A surface that mixes acidic, basic and nonpolar side chains poses a chemical problem: a binder has to cover the greasy parts while replacing the water it strips from the polar ones. The target here, a DNA repair protein from Pseudomonadota (possibly a single domain of it), presents such a surface, and the binder is a nanobody. All structures, and all verdicts on whether binding rises, falls or holds, are computed rather than measured.

Target sequence: MNTMTVDDFHATIEFDPELDMFRGEILGLNGGADFYGKNPKELRTELKRSLQTFLDVCKEKGIEPRRHIA

Starting nanobody: QVQLQESGGGLVQAGGSLRLSCAASGQTYSLYLMGWFRQAPGKEREFVALISWRGDSTYYADSVQGRFTISRDNAETTVYLQMNSLKPEDTAVYYCAAIEGRSFGSRPRSRYWGQGTQVTVSS

The predicted pose of the binder on its target:
């Protein structure tokens, strides 16, 4: 399993054959923030964008962004 | 649990434009990506464009980059594909697709497909 980390957030990276792109899933969120990219540079850029959008919505709605930590 | 309804297909001359629409209904709160695939006769279905549900991220196949624009209407859960500078090679059945995220447990991610709308680009 391939992983990528940006700003202490971890994401799993898997190839999506229907899209011929890589799909990322940010872990540990109280919600979801998927992203796609064709190469590592795009993946890091899209991870940051997707994460920031998720965090902005959480702040606006008063939602805790991380799932409980066991 | 999600149903997709496409519209906007038709016949257009090369160089022309069309706008496809896809309305999602049902339990749409779990969706994270929507977009379009296409399949020409005798070819495999290919990715065209995706848009993120929560953000403004868009993704395009190389063959349509700069000519097609995907957008969404947040109020009506509808995704649009503006297709400009159409070429005969764009002739295909266009399928709307919706992709669930995996953020709320272990259930498999579901992909939902529309029934398809024909786009024909004549010379």
């Amino acid at each position: 399993m391939n992983t990528m980390t940006v700003d202490d957030f971890h994401a799993t990276i898997e190839f999506d054959p229907e899209l011929d792109m890589f799909r990322g899933e940010i872990l540990g969120l109280n919600g979801g923030a998927d992203f796609y990219g064709k190469n590592p540079k795009e993946l890091r850029t899209e991870l940051k964008r997707s994460l920031q959008t998720f965090l902005d919505v959480c702040k606006e709605k008063g939602i805790e962004p991380r799932r409980h930590i066991a | 649990q999600v149903q997709l309804q496409e519209s906007g297909g038709g016949l257009v001359q090369a160089g022309g434009s069309l706008r496809l629409s896809c309305a999602a209904s049902g339990q749409t709160y779990s969706l994270y990506l929507m977009g379009w695939f296409r399949q020409a006769p005798g070819k495999e279905r290919e990715f065209v464009a995706l848009i993120s549900w929560r953000g403004d991220s868009t993704y395009y196949a190389d063959s349509v980059q700069g000519r097609f624009t995907i957008s969404r209407d947040n109020a009506e859960t509808t995704v649009y594909l503006q297709m400009n500078s159409l070429k005969p090679e764009d002739t295909a059945v266009y399928y709307c697709a919706a992709i669930e995220g995996r953020s709320f447990g272990s259930r498999p991610r579901s992909r939902y497909w529309g029934q398809g709308t024909q786009v024909t680009v004549s010379s």

Numbering is sequential along each chain, with no antibody scheme. Edits are always in the binder, and the starting design is the current lead until another replaces it.

## Trial 1: CDR2 and CDR3

Aspartate 56 goes to lysine and arginine 111 to lysine. The starting design has no reliable placement on the target, so neither old residue has known contacts. What these edits do to predicted binding is leave it about as is. The placement stays uncertain, and neither is kept.

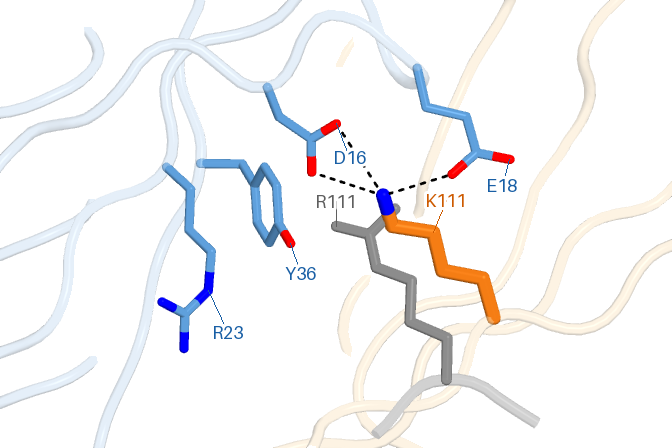
Arginine 111 to lysine, with target Asp16, Glu18, Arg23 and Tyr36; close-ups show the old side chain in gray, the new in orange and target residues in blue. In every panel, a dashed line is a polar contact in that particular model; some don't hold up in repeat predictions, and the text doesn't count them.

## Trial 2: CDR2 and CDR3

Glycine 55 goes to isoleucine and phenylalanine 104 to tyrosine, again with no contacts to start from. With these edits, predicted binding comes out about equal to the current lead. There is still no dependable interface to interpret, and both are dropped.

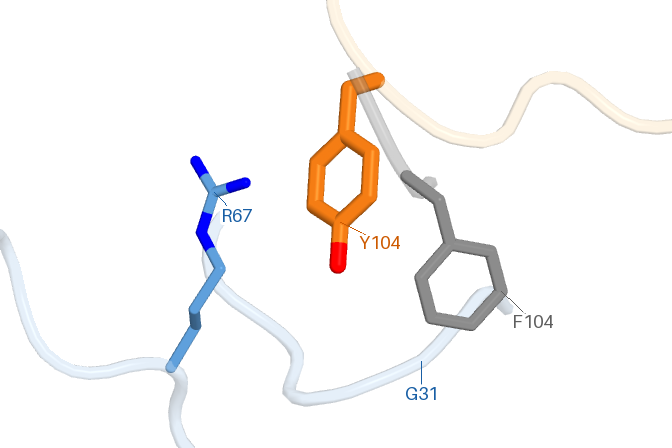
Phenylalanine 104 to tyrosine, with target Gly31 and Arg67.

## Trial 3: CDR2 and CDR3

Arginine 54 goes to tyrosine and phenylalanine 104 to arginine, neither having assignable contacts. This pair versus the current lead: predicted stronger, so both carry forward. A credible complex appears, with Tyr54 lying against target helix residues Thr53 and Val57, while Arg104 only grazes target Glu25. The ring plausibly supplies a nonpolar foothold, though the edits are not separated.

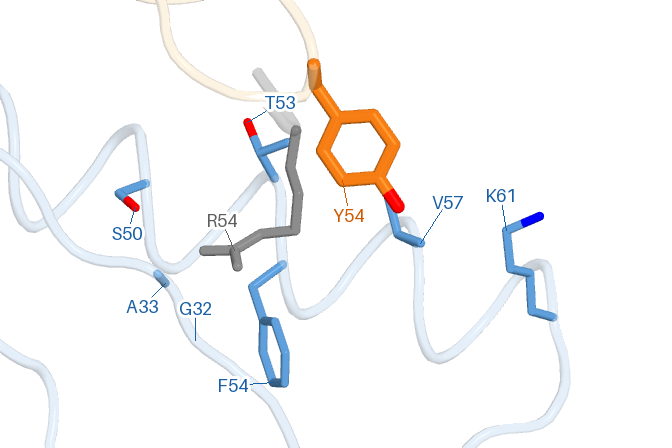
Arginine 54 to tyrosine, with target Ser50, Thr53, Phe54 and Val57.

## Trial 4: CDR1 and CDR3

The edits are tyrosine 32 to tryptophan, glutamate 100 to aspartate and arginine 111 to leucine. Tyr32 has no stable target contact, and Glu100 brushes target Arg23 and Asp34. Arg111 forms salt bridges with target Asp16 and Glu18, close to the positive Arg23.

The effect on predicted binding, judged against the current lead, is a large reduction. The placement becomes unreliable. Leucine cannot pair with carboxylates, a likely cost, but any of the edits could contribute.

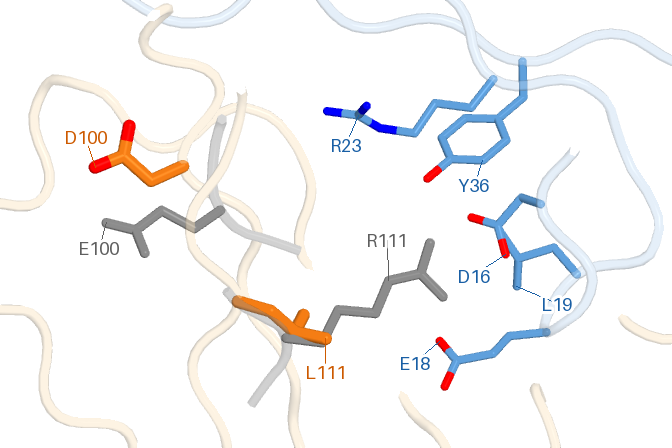
Arginine 111 to leucine and glutamate 100 to aspartate, with target Asp16, Glu18, Leu19, Arg23 and Tyr36.

## Trial 5: All three loops

Tyrosine 32 goes to glutamine, serine 57 to asparagine and proline 108 to glycine. Of the old residues, only Ser57 holds the target, by a hydrogen bond to Glu46. What these edits do to predicted binding is weaken it. No trustworthy complex remains, so a disturbed hydrogen bond and a floppier CDR3 are only candidate explanations.

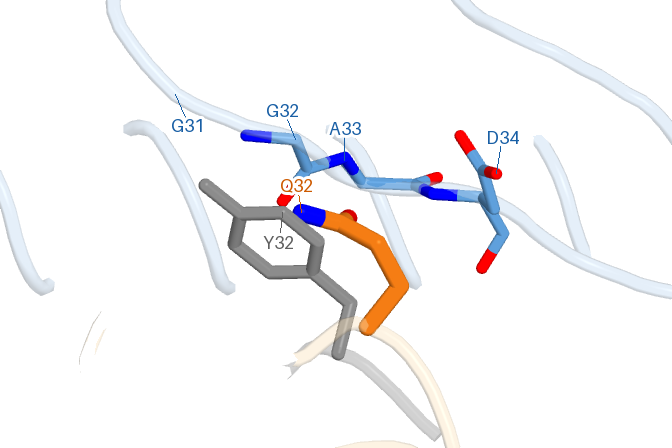
Tyrosine 32 to glutamine, laid onto the earlier design's pose, with target Gly31, Gly32, Ala33 and Asp34.

## Trial 6: CDR1

Tyrosine 32, with no lasting target contact, goes to phenylalanine. With this edit, predicted binding comes out weaker than for the current lead. Removing just a hydroxyl leaves the placement uncertain, which the contacts do not explain.

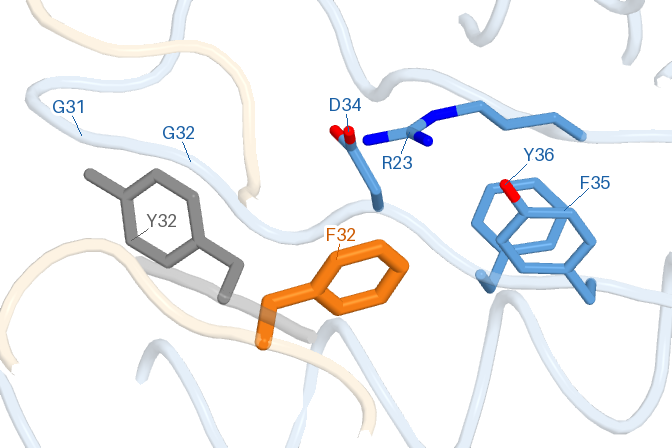
Tyrosine 32 to phenylalanine, with target Arg23, Asp34, Phe35 and Tyr36.

## Trial 7: CDR2

Tyrosine 59 goes to tryptophan. The tyrosine rests on target Met21, Tyr36 and Glu46, hydrogen bonding to Glu46 and the Tyr36 backbone. Tryptophan versus the current lead: predicted stronger, and it is kept.

Trp59 retains that packing, reaches target Lys38, and trades the old hydrogen bonds for one to target Glu42. The larger indole probably fills this patch better while still offering a donor. Nearby, binder Leu50 gains target Leu19 and binder Trp53 gains target Ser50, while binder Tyr54 and Asp56 lose helix contacts.

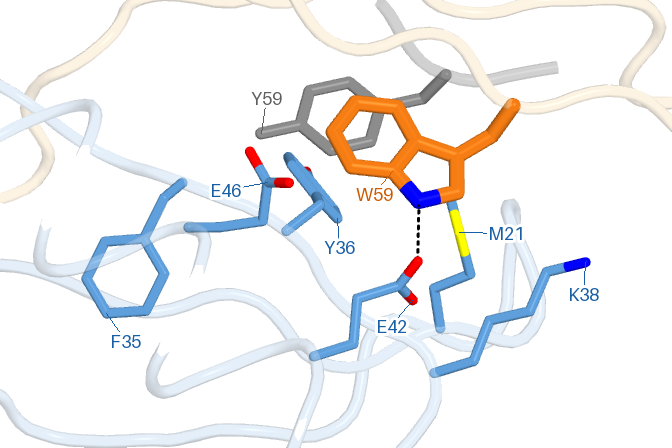
Tyrosine 59 to tryptophan, with target Met21, Tyr36, Lys38, Glu42 and Glu46.

## Trial 8: CDR2 and CDR3

Serine 57 goes to arginine and arginine 104 to tyrosine. Ser57 hydrogen bonds to target Glu46 and Arg49, and Arg104 skims target Gly31. The effect on modelled binding, judged against the current lead, is a reduction.

Arg57 gains a salt bridge to target Glu46 but sits near the like-charged Arg49, and Tyr104 finds no steady partner. Binder Trp53 also loses target Ser50. A small neutral hydroxyl may suit these adjacent opposite charges better.

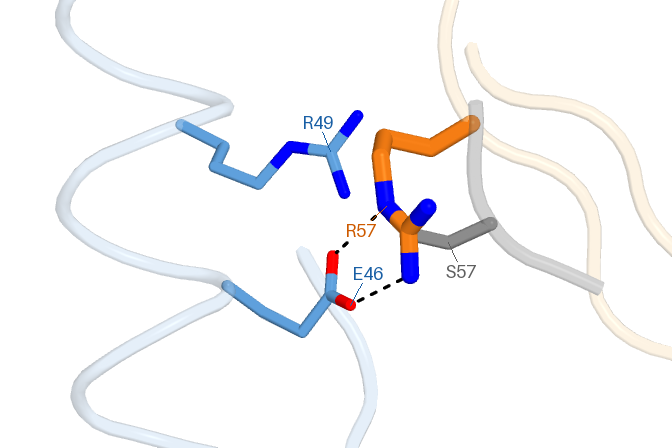
Serine 57 to arginine, with target Glu46 and Arg49.

## Trial 9: CDR3

Isoleucine 99 goes to tyrosine and glutamate 100 to tyrosine. Ile99 lightly touches target Arg23 and Tyr36, and the Glu100 backbone hydrogen bonds to target Arg23. What the pair does to predicted binding is weaken it greatly. The complex is no longer well defined, perhaps because adjacent rings crowd the base of the loop.

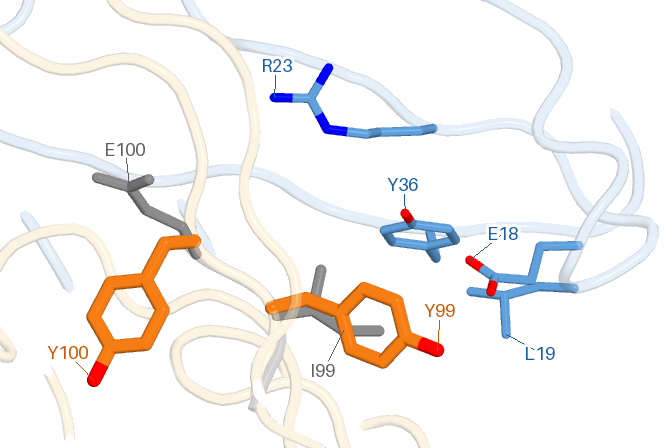
Isoleucine 99 and glutamate 100 to tyrosine, with target Glu18, Leu19, Arg23 and Tyr36.

## Trial 10: All three loops

The edits are tyrosine 32 to isoleucine, glycine 55 to serine and arginine 104 to isoleucine. The first two old residues have no regular target contact, and Arg104 just reaches target Gly31. With these edits, predicted binding comes out stronger than for the current lead, and all carry forward.

The binder shifts. Ile32 packs against target Asp34 and Tyr36, Ser55 hydrogen bonds to target Glu46 and leans on Arg49, and Ile104 settles on the nonpolar target Phe54, Val57 and Ile63. Binder Tyr54 gains target Phe35 and Glu46, and binder Gly105 pairs backbones with target Asn30, though some framework and CDR2 packing is lost. Each new side chain seems suited to its surroundings, but none can be credited alone.

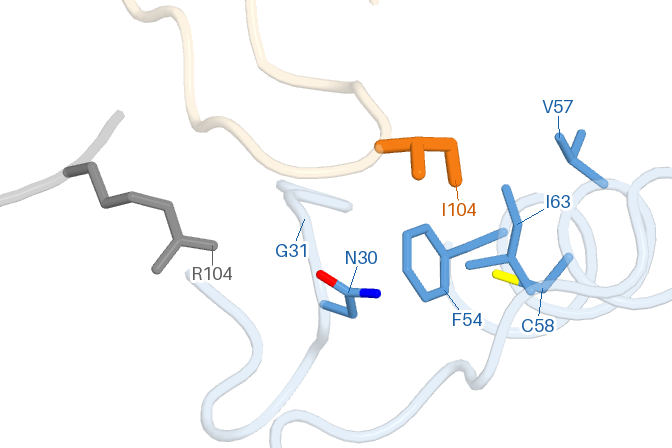
Arginine 104 to isoleucine, with the old binder laid onto the new pose and target Phe54, Val57, Cys58 and Ile63.

## Trial 11: CDR1 and CDR3

Leucine 33 goes to phenylalanine and arginine 102 to threonine. Leu33 packs against target Tyr36, and Arg102 grazes target Gly32 and Thr53. This pair versus the current lead: predicted far weaker.

Phe33 spreads over target Asp34, Phe35 and Tyr36, and Thr102 hydrogen bonds to target Asp34. However, binder Ile32 loses target Tyr36, and binder Tyr54 loses target Phe35 and Glu46. The new contacts seem to displace more valuable ones.

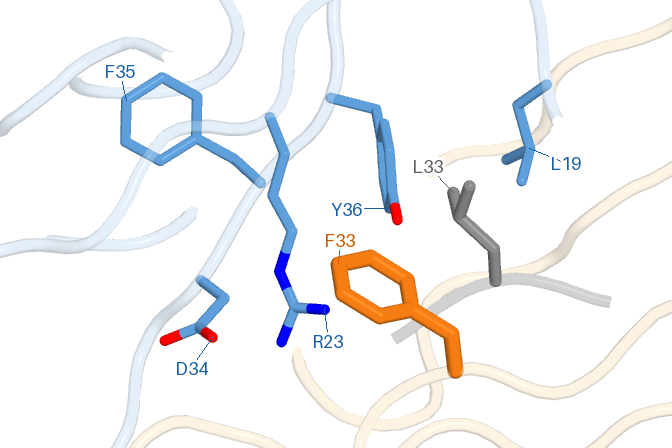
Leucine 33 to phenylalanine, with target Asp34, Phe35 and Tyr36.

## Trial 12: CDR2 and CDR3

Serine 55 goes to leucine and isoleucine 104 to leucine. Ser55 engages target Glu46 and Arg49, and Ile104 covers target Phe54, Val57 and Ile63. The effect on predicted binding, judged against the current lead, is a large reduction.

Leu55 contacts target Arg49 and Ser50 but lacks the bond to Glu46. Leu104 leaves the nonpolar patch for target Gly31, and binder Tyr54 loses much of its packing. The missing hydroxyl, the altered branching or both may be responsible.

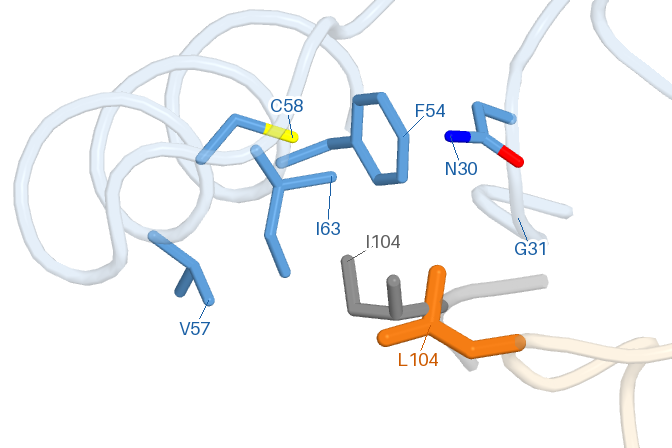
Isoleucine 104 to leucine, with target Gly31, Phe54, Val57 and Ile63.

## Trial 13: CDR3

Serine 103 goes to aspartate and glycine 105 to phenylalanine. They make backbone-to-backbone hydrogen bonds with target Gly32 and Asn30, respectively. What these edits do to predicted binding is strengthen it, and both are kept.

The backbone bonds persist, and Phe105 adds packing on target Asn30 and Ile63. Binder Arg107 comes against target Asp34 and nearer Arg23, while binder Arg109 loses its salt bridge to target Glu25. Wider nonpolar cover is the likeliest benefit, though Asp103 may contribute.

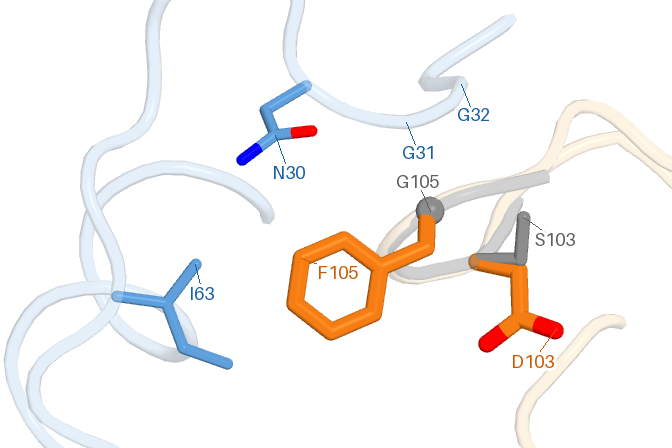
Serine 103 to aspartate and glycine 105 to phenylalanine, with target Asn30, Gly31, Gly32 and Ile63.

## Trial 14: CDR2

Tyrosine 54 goes to serine and tryptophan 59 to tyrosine. Tyr54 packs among target Phe35, Glu46, Arg49 and Ser50, with hydrogen bonds to Glu46, Thr53 and the Tyr36 backbone. Trp59 spans target Met21, Lys38, Glu42 and Glu46.

With these edits, predicted binding comes out far weaker than for the current lead. The binder has no reliable placement, probably because both aromatic anchors shrink together.

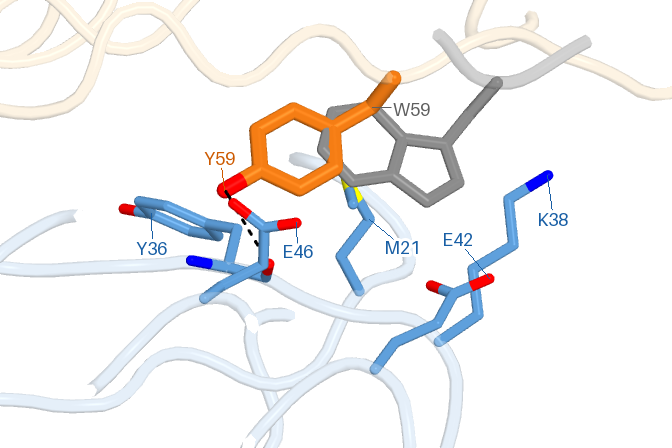
Tryptophan 59 to tyrosine, with target Met21, Tyr36, Lys38, Glu42 and Glu46.

## Trial 15: CDR3

Arginine 102 goes to tyrosine and aspartate 103 to glycine. Arg102 brushes target Gly32, Ala33 and Thr53, and Asp103 pairs backbones with target Gly32. This pair versus the current lead: predicted roughly equivalent, so the lead stands.

Tyr102 touches target Phe54, Gly103 keeps the backbone bond, and binder Arg107 loses packing on target Asp34. Position 103 appears to work mainly through its backbone.

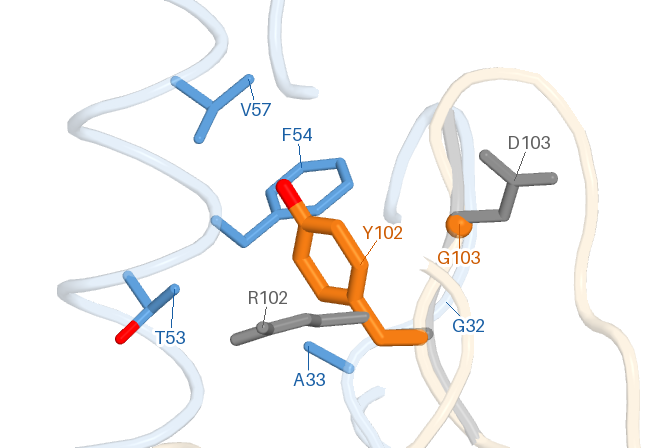
Arginine 102 to tyrosine and aspartate 103 to glycine, with target Gly32, Ala33, Thr53, Phe54 and Val57.

## Trial 16: CDR2

Tyrosine 54, which bridges the target's strand at Phe35 and Tyr36 and its helix from Glu46 to Thr53, goes to arginine. The effect on predicted binding, judged against the current lead, is a large reduction.

Arg54 still touches target Ser50 and Thr53 and bonds to the Gly32 backbone, but gives up the other contacts. Binder Gly101 and Asp103 lose their backbone pairing, despite new bonds from binder Arg102. This lone edit shows that Tyr54 matters in the model, probably because its ring and hydroxyl fit a groove that arginine and serine do not.

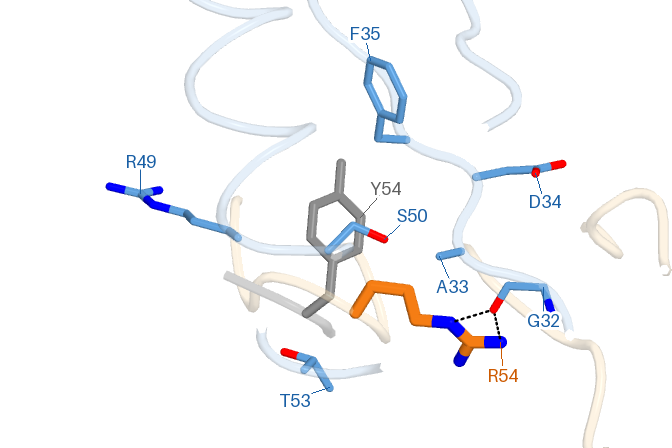
Tyrosine 54 to arginine, with target Gly32, Phe35, Arg49, Ser50 and Thr53.

## Trial 17: CDR1 and CDR3

Tyrosine 29 goes to valine and arginine 109 to glutamine. Tyr29 has no persistent target contact, while Arg109 forms a salt bridge with target Glu14, near Arg23. What these edits do to predicted binding is weaken it greatly.

Val29 stays clear of the target, and Gln109 hydrogen bonds to target Tyr36. The salt bridge disappears, as does the backbone pairing of binder Gly101 and Asp103. The charge may help position CDR3, though an indirect role for Tyr29 remains possible.

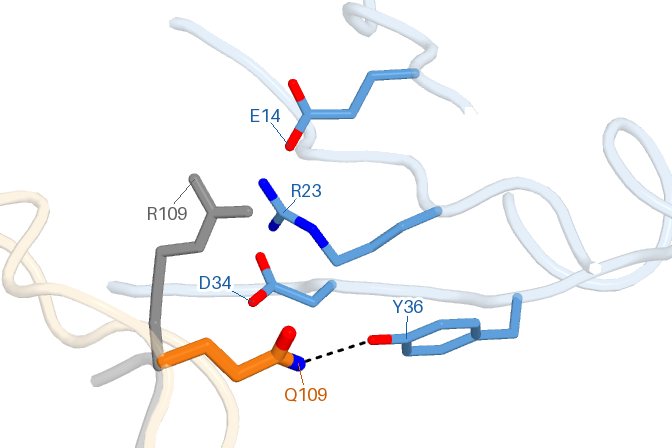
Arginine 109 to glutamine, with target Glu14, Arg23, Asp34 and Tyr36.

## The final design

The best design comes from trial 13 and carries the new residues Ile32, Tyr54, Ser55, Trp59, Asp103, Ile104 and Phe105. Its interface is confidently modelled, and its predicted binding is far stronger than the starting design's.

Final nanobody: QVQLQESGGGLVQAGGSLRLSCAASGQTYSLILMGWFRQAPGKEREFVALISWYSDSTWYADSVQGRFTISRDNAETTVYLQMNSLKPEDTAVYYCAAIEGRDIFSRPRSRYWGQGTQVTVSS

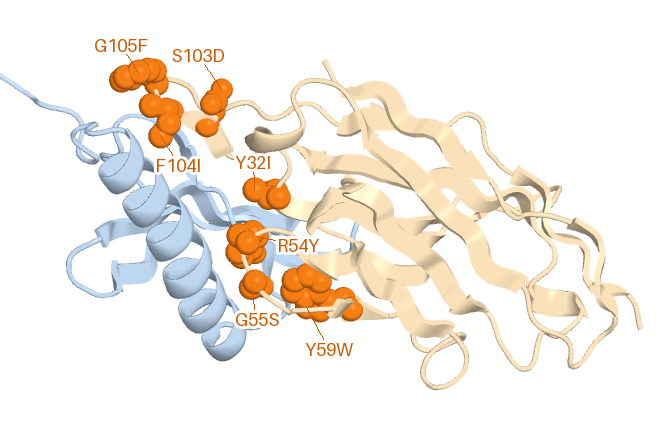
The whole final complex, with the target in pale blue, the binder in pale orange and side chains that differ from the start as orange spheres.

## What this target wants

In CDR2, the predictions favor aromatic anchors that also hydrogen bond: tyrosine at binder position 54, between the target's strand and helix, and tryptophan at 59, across target Met21, Lys38, Glu42 and Glu46. These are the best-supported choices, since each was tested alone. Small hydroxyl side chains at binder positions 55 and 57 appear to suit target Glu46 and Arg49.

In CDR3, they favor a backbone that pairs with target Asn30, Gly32 and Asp34, with binder Ile104 and Phe105 covering the nonpolar patch around target Phe54, Val57 and Ile63. Binder Arg107, Arg109 and Arg111 meet the target's acidic Glu14, Asp16, Glu18, Glu25 and Asp34, despite the nearby Arg23. In CDR1, aliphatic binder residues at 32 and 33 fit against target Tyr36.

On evidence mostly from combined edits, the predictions disfavor larger side chains at binder positions 33, 55, 57, 99 and 100, leucine at 104, and loss of positive charge at 109 or 111. Above all, they disfavor gaining a local contact at the cost of unseating binder Tyr54 or the CDR3 backbone.